# Side-chain replacements in a minibinder for a DUF4864 protein

The target was a DUF4864 domain-containing protein from Qipengyuania.

Target sequence: MTKRYIPLALAFLATPLAAHDQTKELLSEPSAGDYAAAQEAIAPVIDHLEKGDPKAAVDLISSSSKIFASKTNELNVLVSKVRTMYDIYGPVEKCVAIERDHASELRVKFAYLCQHREFLVRWDFTLDHVPERWIVSNFRFSDTY

Starting minibinder sequence: MSYEMIADDNGDAKLIITRDIGNGKYERQTIISDEDGVTITVEIMEEDSDEPLEKTTYFFPAQ

Folding the sequences together gives this model.
């Protein structure tokens, strides 16, 4: 009687699905959900660039990524140069995501093209999946192709 | 001009500034600051080589 009952059936149904799902999580590529979470982590940065506040954009990056937190001199130079792009090319009308790529399930890259009044400026962000969140490990901007 | 903040393998970060100077060459400035001061390395590079044609390093002590 107890040999055939409910516990064995429930264990069989649960175990195969759970194991299969865990195996897919070990793939070398980020999932669609991972890409969405990583892009959401930089969305406030892009919003600040669109609103003409590059200091706030860079401050978000440096506050979330410990490796940049002590690099005040370098970050100040970088902010000054972004402000120069605003001075030369005018305000940003919008920034458009133009590229998504990955190095692994733990490292993704996004490229944005920010439309200034008089020119386009490219931004590139590399994000690393640390426990519980995505952080920026590299960022770049350029007015040359 | 290209401006890049990059983490290196040592858990440090640096600012790299590149400028195309024509004829298959570019200028690369690497800026690293720490508690001792700021180090700026200026290199003249060829697009097809890892070895700089010219390299100058400046150090500005913290004060």
């Amino acid at each position: 009687m107890t040999k055939r009952y409910i516990p064995l059936a429930l264990a069989f149904l649960a175990t195969p699905l759970a194991a299969h799902d865990q195996t897919k999580e070990l793939l070398s590529e980020p999932s669609a959900g991972d890409y969405a979470a990583a892009q959401e982590a930089i969305a406030p940065v892009i919003d600040h660039l669109e609103k003409g506040d590059p200091k706030a954009a860079v401050d978000l990056i440096s506050s979330s990524s410990k490796i940049f937190a002590s690099k005040t001199n370098e970050l100040n130079v970088l902010v000054s140069k972004v402000r120069t792009m605003y001075d030369i090319y005018g305000p940003v009308e919008k920034c458009v995501a133009i590229e998504r790529d990955h190095a692994s399930e733990l490292r993704v890259k996004f490229a944005y093209l920010c439309q200034h009044r008089e020119f386009l400026v490219r931004w590139d962000f590399t994000l690393d999946h640390v426990p519980e969140r995505w952080i920026v490990s590299n960022f770049r901007f350029s007015d040359t192709y | 001009m290209s401006y890049e903040m990059i983490a290196d393998d040592n858990g440090d970060a640096k600012l790299i500034i590149t400028r195309d100077i024509g004829n298959g060459k570019y200028e690369r400035q690497t800026i690293i600051s720490d508690e001792d001061g700021v180090t700026i390395t200026v290199e003249i590079m060829e697009e097809d080589s890892d070895e700089p044609l010219e390299k100058t390093t400046y150090f500005f002590p913290a004060q």

All structures and binding effects here are computed predictions that only experiments could confirm.

## 1. S2Y and E4V

With S2Y and E4V, the modelled interaction got much weaker than that of the starting design, which remained the reference. In the binder's first strand, Ser2 had hydrogen-bonded to target Arg140, while Glu4 had bonded to target Asn138 and rested against Arg140. The variant could not be placed reliably, so losing these polar contacts is only a possible cause.

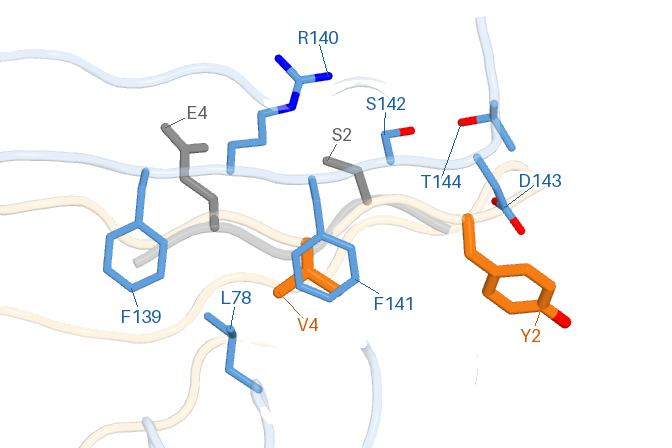
S2Y and E4V overlaid on the reference pose near target Arg140 and Ser142, with old side chains gray, new ones orange and target residues blue. In every panel, a dashed line is a polar contact in that particular model; only those that persist from model to model count as bonds in the text.

## 2. M1G, S2T, I32N and K55T

Combining M1G, S2T, I32N and K55T was predicted to boost binding. Binder Gly1 kept the backbone pairing with target Asp143, and Thr2 hydrogen-bonded to target Ser142 instead of Arg140. Binder Asn32 bonded to target Lys71, which isoleucine had only grazed, and neighboring Ile31 gained contact with target Glu74. Binder position 55 had no lasting contact either way. The new hydrogen bonds may have helped, though no replacement was tested alone. This variant became the reference.

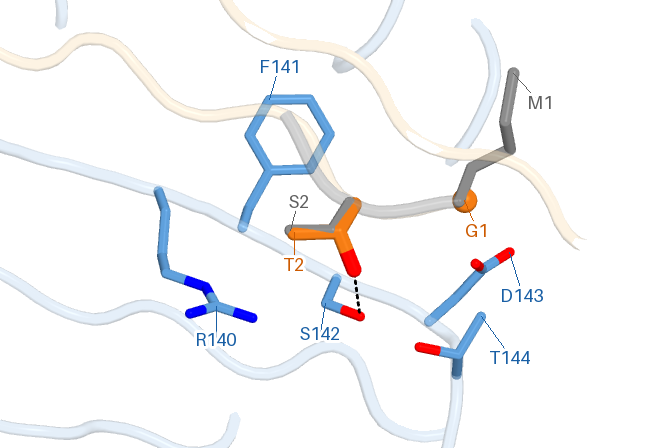
M1G and S2T beside target Arg140, Ser142 and Asp143.

## 3. A13W and N32T

The variant carrying A13W and N32T was expected to be a much weaker binder and was dropped. Binder Ala13 had sat against target Phe68 and Lys71, and Asn32 had bonded to that lysine. No dependable complex emerged, but tryptophan may have been too large for a space occupied by a methyl group.

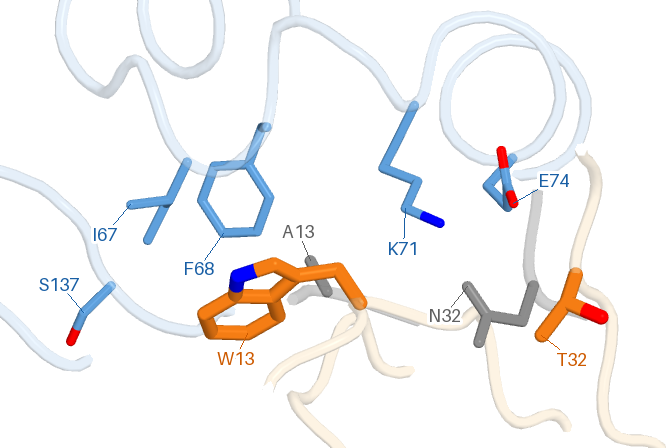
A13W and N32T near target Phe68, Lys71 and Glu74.

## 4. I6A and L15S

The modelled interaction got stronger with I6A and L15S. Binder Ala6 largely gave up isoleucine's contact with target Asn138. Binder Ser15 lay against target Glu74 and Leu78, where leucine had met Glu74 and Val77. Meanwhile, binder Met5 reached target Lys71, and binder Ile31 reached target Val77. The smaller side chains may have let their neighbors settle closer. Both replacements entered the reference.

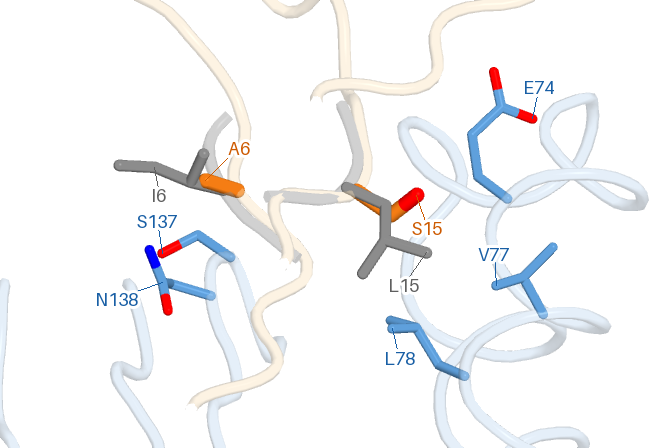
I6A and L15S with target Glu74, Val77, Leu78 and Asn138.

## 5. E43D and E54K

E43D and E54K left predicted binding about the same and were not kept. Neither binder position engaged the target consistently before or after, which probably explains why even a charge reversal mattered little.

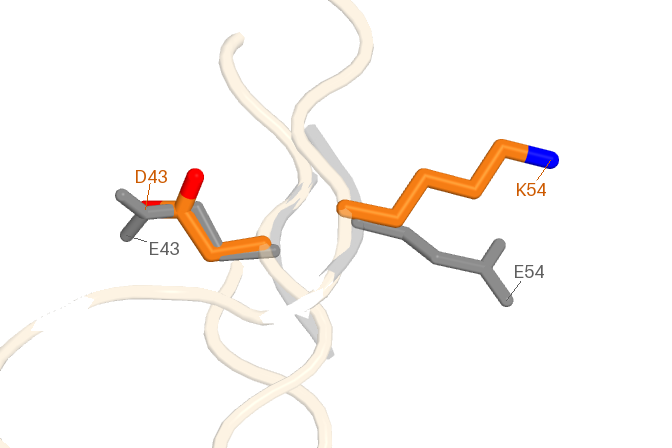
E43D and E54K, with no target residue close enough to draw.

## 6. A7V and A13M

Together, A7V and A13M were predicted to diminish binding greatly, so the reference stood. Binder Met13 added contact with target Ile67, but Val7 lacked alanine's backbone bond to target Ser137. The salt bridge from binder Asp12 to target Lys71 also disappeared, as did the contact of binder Ser15 with target Leu78. Added bulk may have shifted the binder's strands.

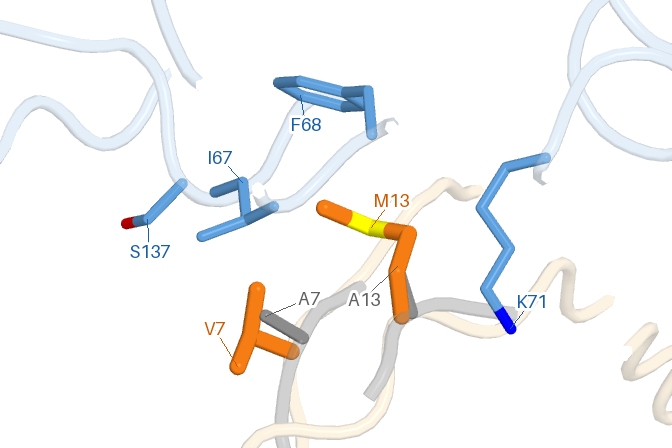
A7V and A13M beside target Ile67, Phe68, Lys71 and Ser137.

## 7. E4G and I31E

Introducing E4G and I31E made the modelled interaction far weaker, and neither was retained. Binder Gly4 had no side chain to bond with target Asn138 or lie along Arg140. Binder Glu31 lost the hydrophobic contact with target Val77 and put a negative charge beside target Glu74. Repulsion, lost contacts and a more flexible strand could all have contributed.

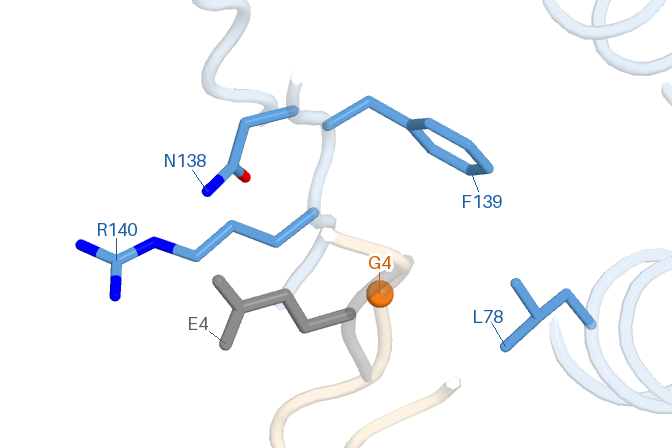
E4G near target Asn138, Phe139 and Arg140.

## 8. T2M and K14W

With T2M and K14W, expected binding was essentially unchanged, and so was the reference. Binder Met2 still touched target Arg140 and Ser142 but lost threonine's hydrogen bond, while Trp14, like lysine, only skimmed target Glu74. New contacts with target Ile67 and Asn73 may have offset losses that included binder Asn32's bond to target Lys71.

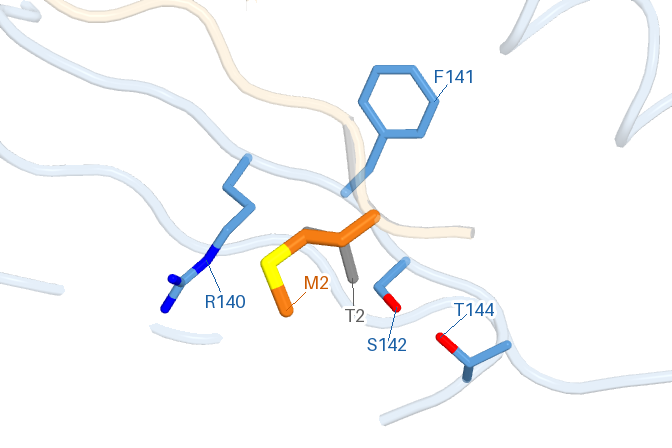
T2M alongside target Arg140 and Ser142.

## 9. T2Y and A7Y

T2Y and A7Y were predicted to diminish binding sharply and were discarded. Binder Thr2 had bonded to target Ser142, and Ala7 had paired its backbone with target Ser137. A large ring might have obstructed that pairing, but the variant's placement was too uncertain to tell.

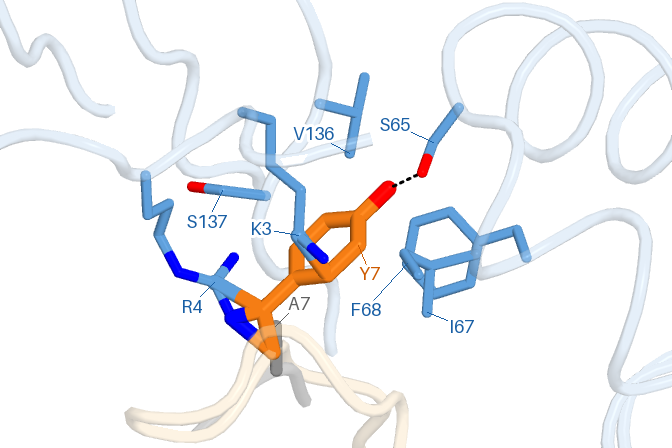
A7Y among target Ile67, Phe68, Val136 and Ser137.

## 10. T2E and N32S

The modelled interaction held roughly steady with T2E and N32S, which were not adopted. Binder Glu2 lost the hydrogen bond to target Ser142, and Ser32 lost the one to target Lys71, while binder Val38 gained contact with target Asn73. Neither bond therefore appeared essential.

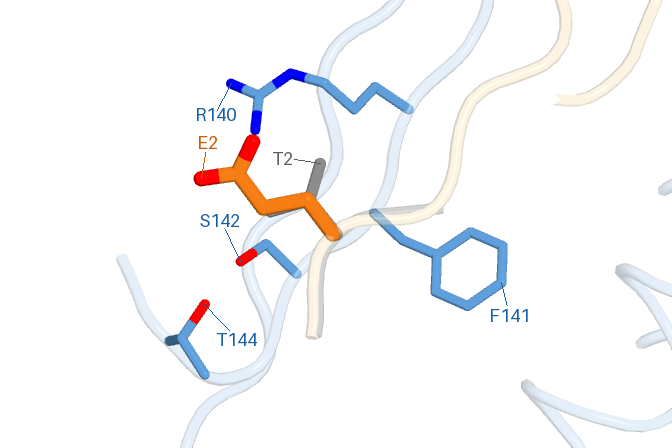
T2E near target Arg140, Ser142 and Thr144.

## 11. T2W, A13E, K14R and S15N

A variant with T2W, A13E, K14R and S15N was expected to be a far weaker binder and was set aside. It had no trustworthy docked arrangement. Replacing binder Ala13 with a larger, charged residue beside target Phe68 was one plausible cause, and disturbing the fit of binder Ser15 against target Leu78 was another.

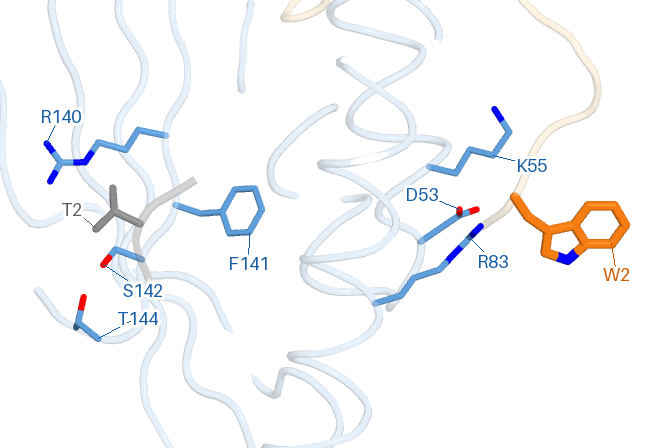
T2W overlaid on the reference pose near target Arg140, Phe141 and Ser142.

## 12. G1E and N32S

G1E with N32S was predicted to diminish binding, leaving the reference in place. Binder Glu1 kept the backbone bonds to target Ser142 and Asp143, but binder Ser32 and Ala7 lacked the bonds to target Lys71 and Ser137, respectively. Since N32S had been tolerated in variant 10, G1E was the likelier cause, perhaps through repulsion from target Asp143.

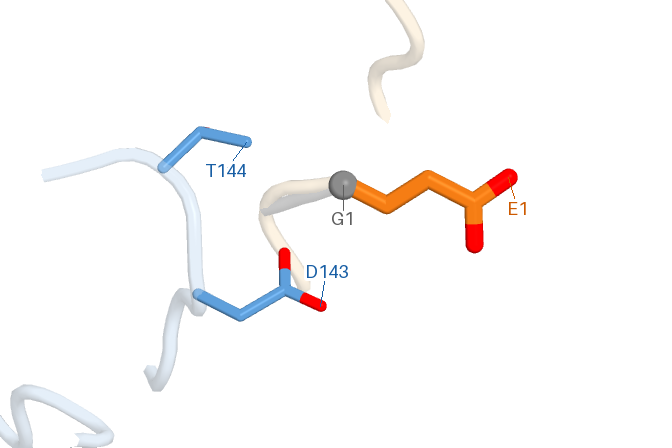
G1E beside target Asp143 and Thr144.

## 13. G1A, A6P, N32V and E47N

After G1A, A6P, N32V and E47N, the modelled interaction got much weaker, and none was carried forward. The complex could not be modelled with confidence. Proline lacks an amide hydrogen and suits strands poorly, so binder Pro6 may have distorted the strand that paired with the target. Binder Val32 also lacked the polar group that had bonded to target Lys71.

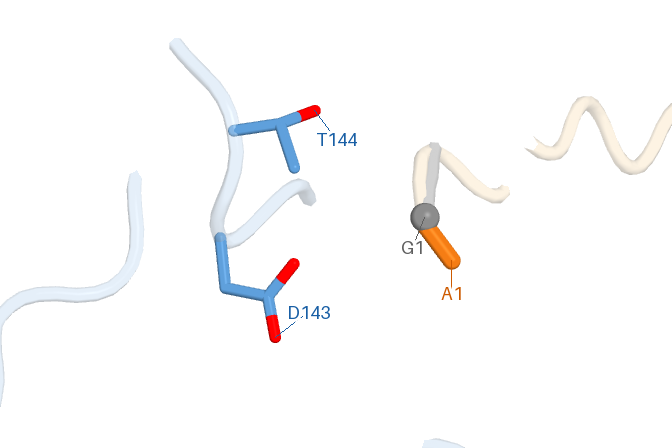
G1A next to target Asp143 and Thr144.

## 14. A7V and K14V

The variant with A7V and K14V was expected to be a stronger binder and became the reference. Binder Val7 only brushed target Ile67 and Ser137, and Val14 scarcely reached target Glu74. Binder Met5 gained a backbone hydrogen bond to target Asn138, but the pairing with target Ser137, the salt bridge to Lys71 and a bond to Asn73 were lost. These contacts did not readily explain the gain. The result did suggest that A13M had been the liability in variant 6, although K14V might have compensated for A7V here.

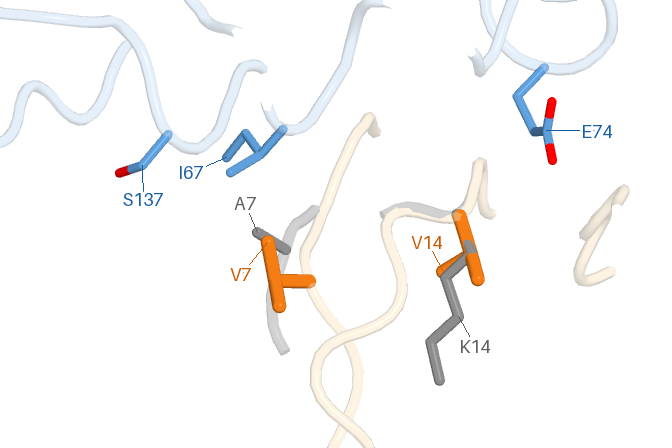
A7V and K14V with target Ile67, Glu74 and Ser137.

## 15. V7A and S15Q

V7A and S15Q were predicted to diminish binding substantially and were rejected. Binder Ala7 stayed at the fringe of the interface. Binder Gln15 bonded to the backbone of target Glu74, but neither it nor Met5 kept contact with target Leu78, and binder Tyr3 lost target Met85. Earlier references had tolerated Ala7, so the longer glutamine may have pushed these hydrophobic surfaces apart.

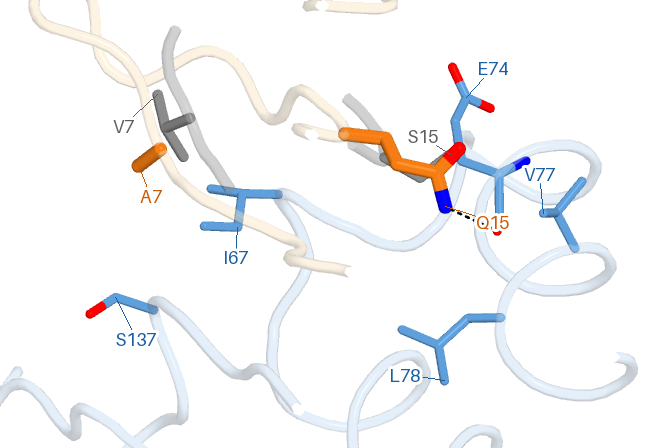
V7A and S15Q near target Ile67, Glu74, Leu78 and Ser137.

## 16. Y3R, I31R, N32H and S33R

The modelled interaction got far weaker with Y3R, I31R, N32H and S33R, and the reference was retained. Binder Tyr3 had nestled against target Lys81, Met85 and Phe141, while binder positions 31 to 33 had engaged target Lys71, Glu74 and Val77. Long, charged arginines probably suited these sites poorly, though no reliable structure was available to check.

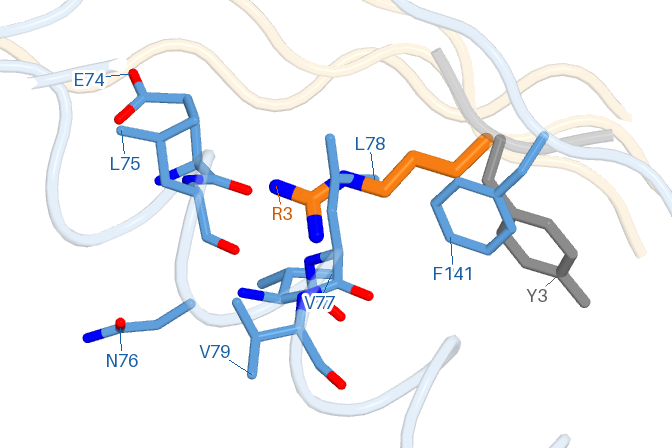
Y3R overlaid on the reference pose near target Val77, Leu78 and Phe141.

## 17. E4L, A6S, A13K and I31K

E4L, A6S, A13K and I31K gave a variant expected to be a much weaker binder, and it was not kept. Its position on the target was unresolved. Binder Leu4 could not reproduce glutamate's hydrogen bond to target Asn138, and the lysines replaced nonpolar residues that had touched target Phe68 and Val77. Any of these changes could have mattered.

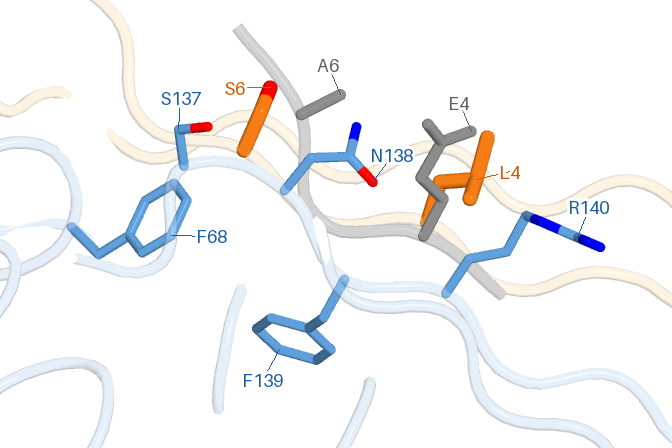
E4L and A6S overlaid on the reference pose near target Ser137, Asn138 and Arg140.

## The final design and what the target favors

Variant 14 was the best overall and was expected to be a much stronger binder than the starting design, with a confidently modelled interface. It carried M1G, S2T, I6A, A7V, K14V, L15S, I32N and K55T.

Final sequence: GTYEMAVDDNGDAVSIITRDIGNGKYERQTINSDEDGVTITVEIMEEDSDEPLETTTYFFPAQ

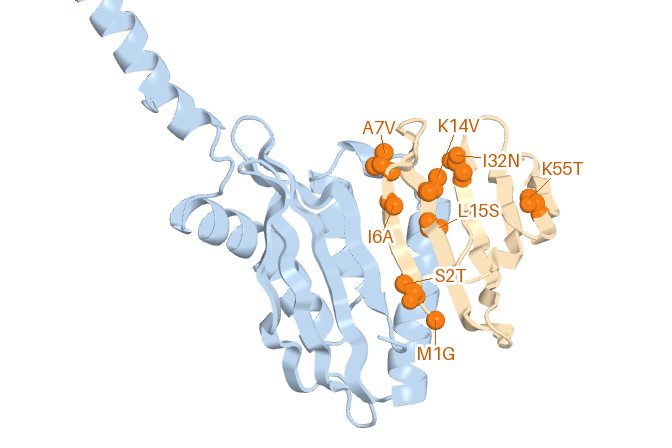
The final complex, with the target pale blue, the binder pale orange and side chains that differ from the start as orange spheres.

The predictions favored a binder whose Gly1, Tyr3 and Met5 paired backbone to backbone with target Asp143, Phe141 and Phe139. Along this edge, aromatic Tyr3 and hydrophobic Met5 covered target helix residues including Phe68, Leu78 and Met85, while binder Glu4 supplied a polar partner for target Asn138 and Arg140. On the binder's adjoining strands, the preferred residues were small at 13 and 15, hydrophobic at 31 against target Val77, and serine at 33 to bond with target Glu74. Binder positions 2, 14 and 32 accepted more variety.

The predictions argued against bulk or charge at binder position 13, charge at 31, longer polar side chains at 15, an acid at 1, proline at 6, a large ring at 7, and the loss of Tyr3 or Glu4. Because replacements always came in groups, each of these preferences remains an inference.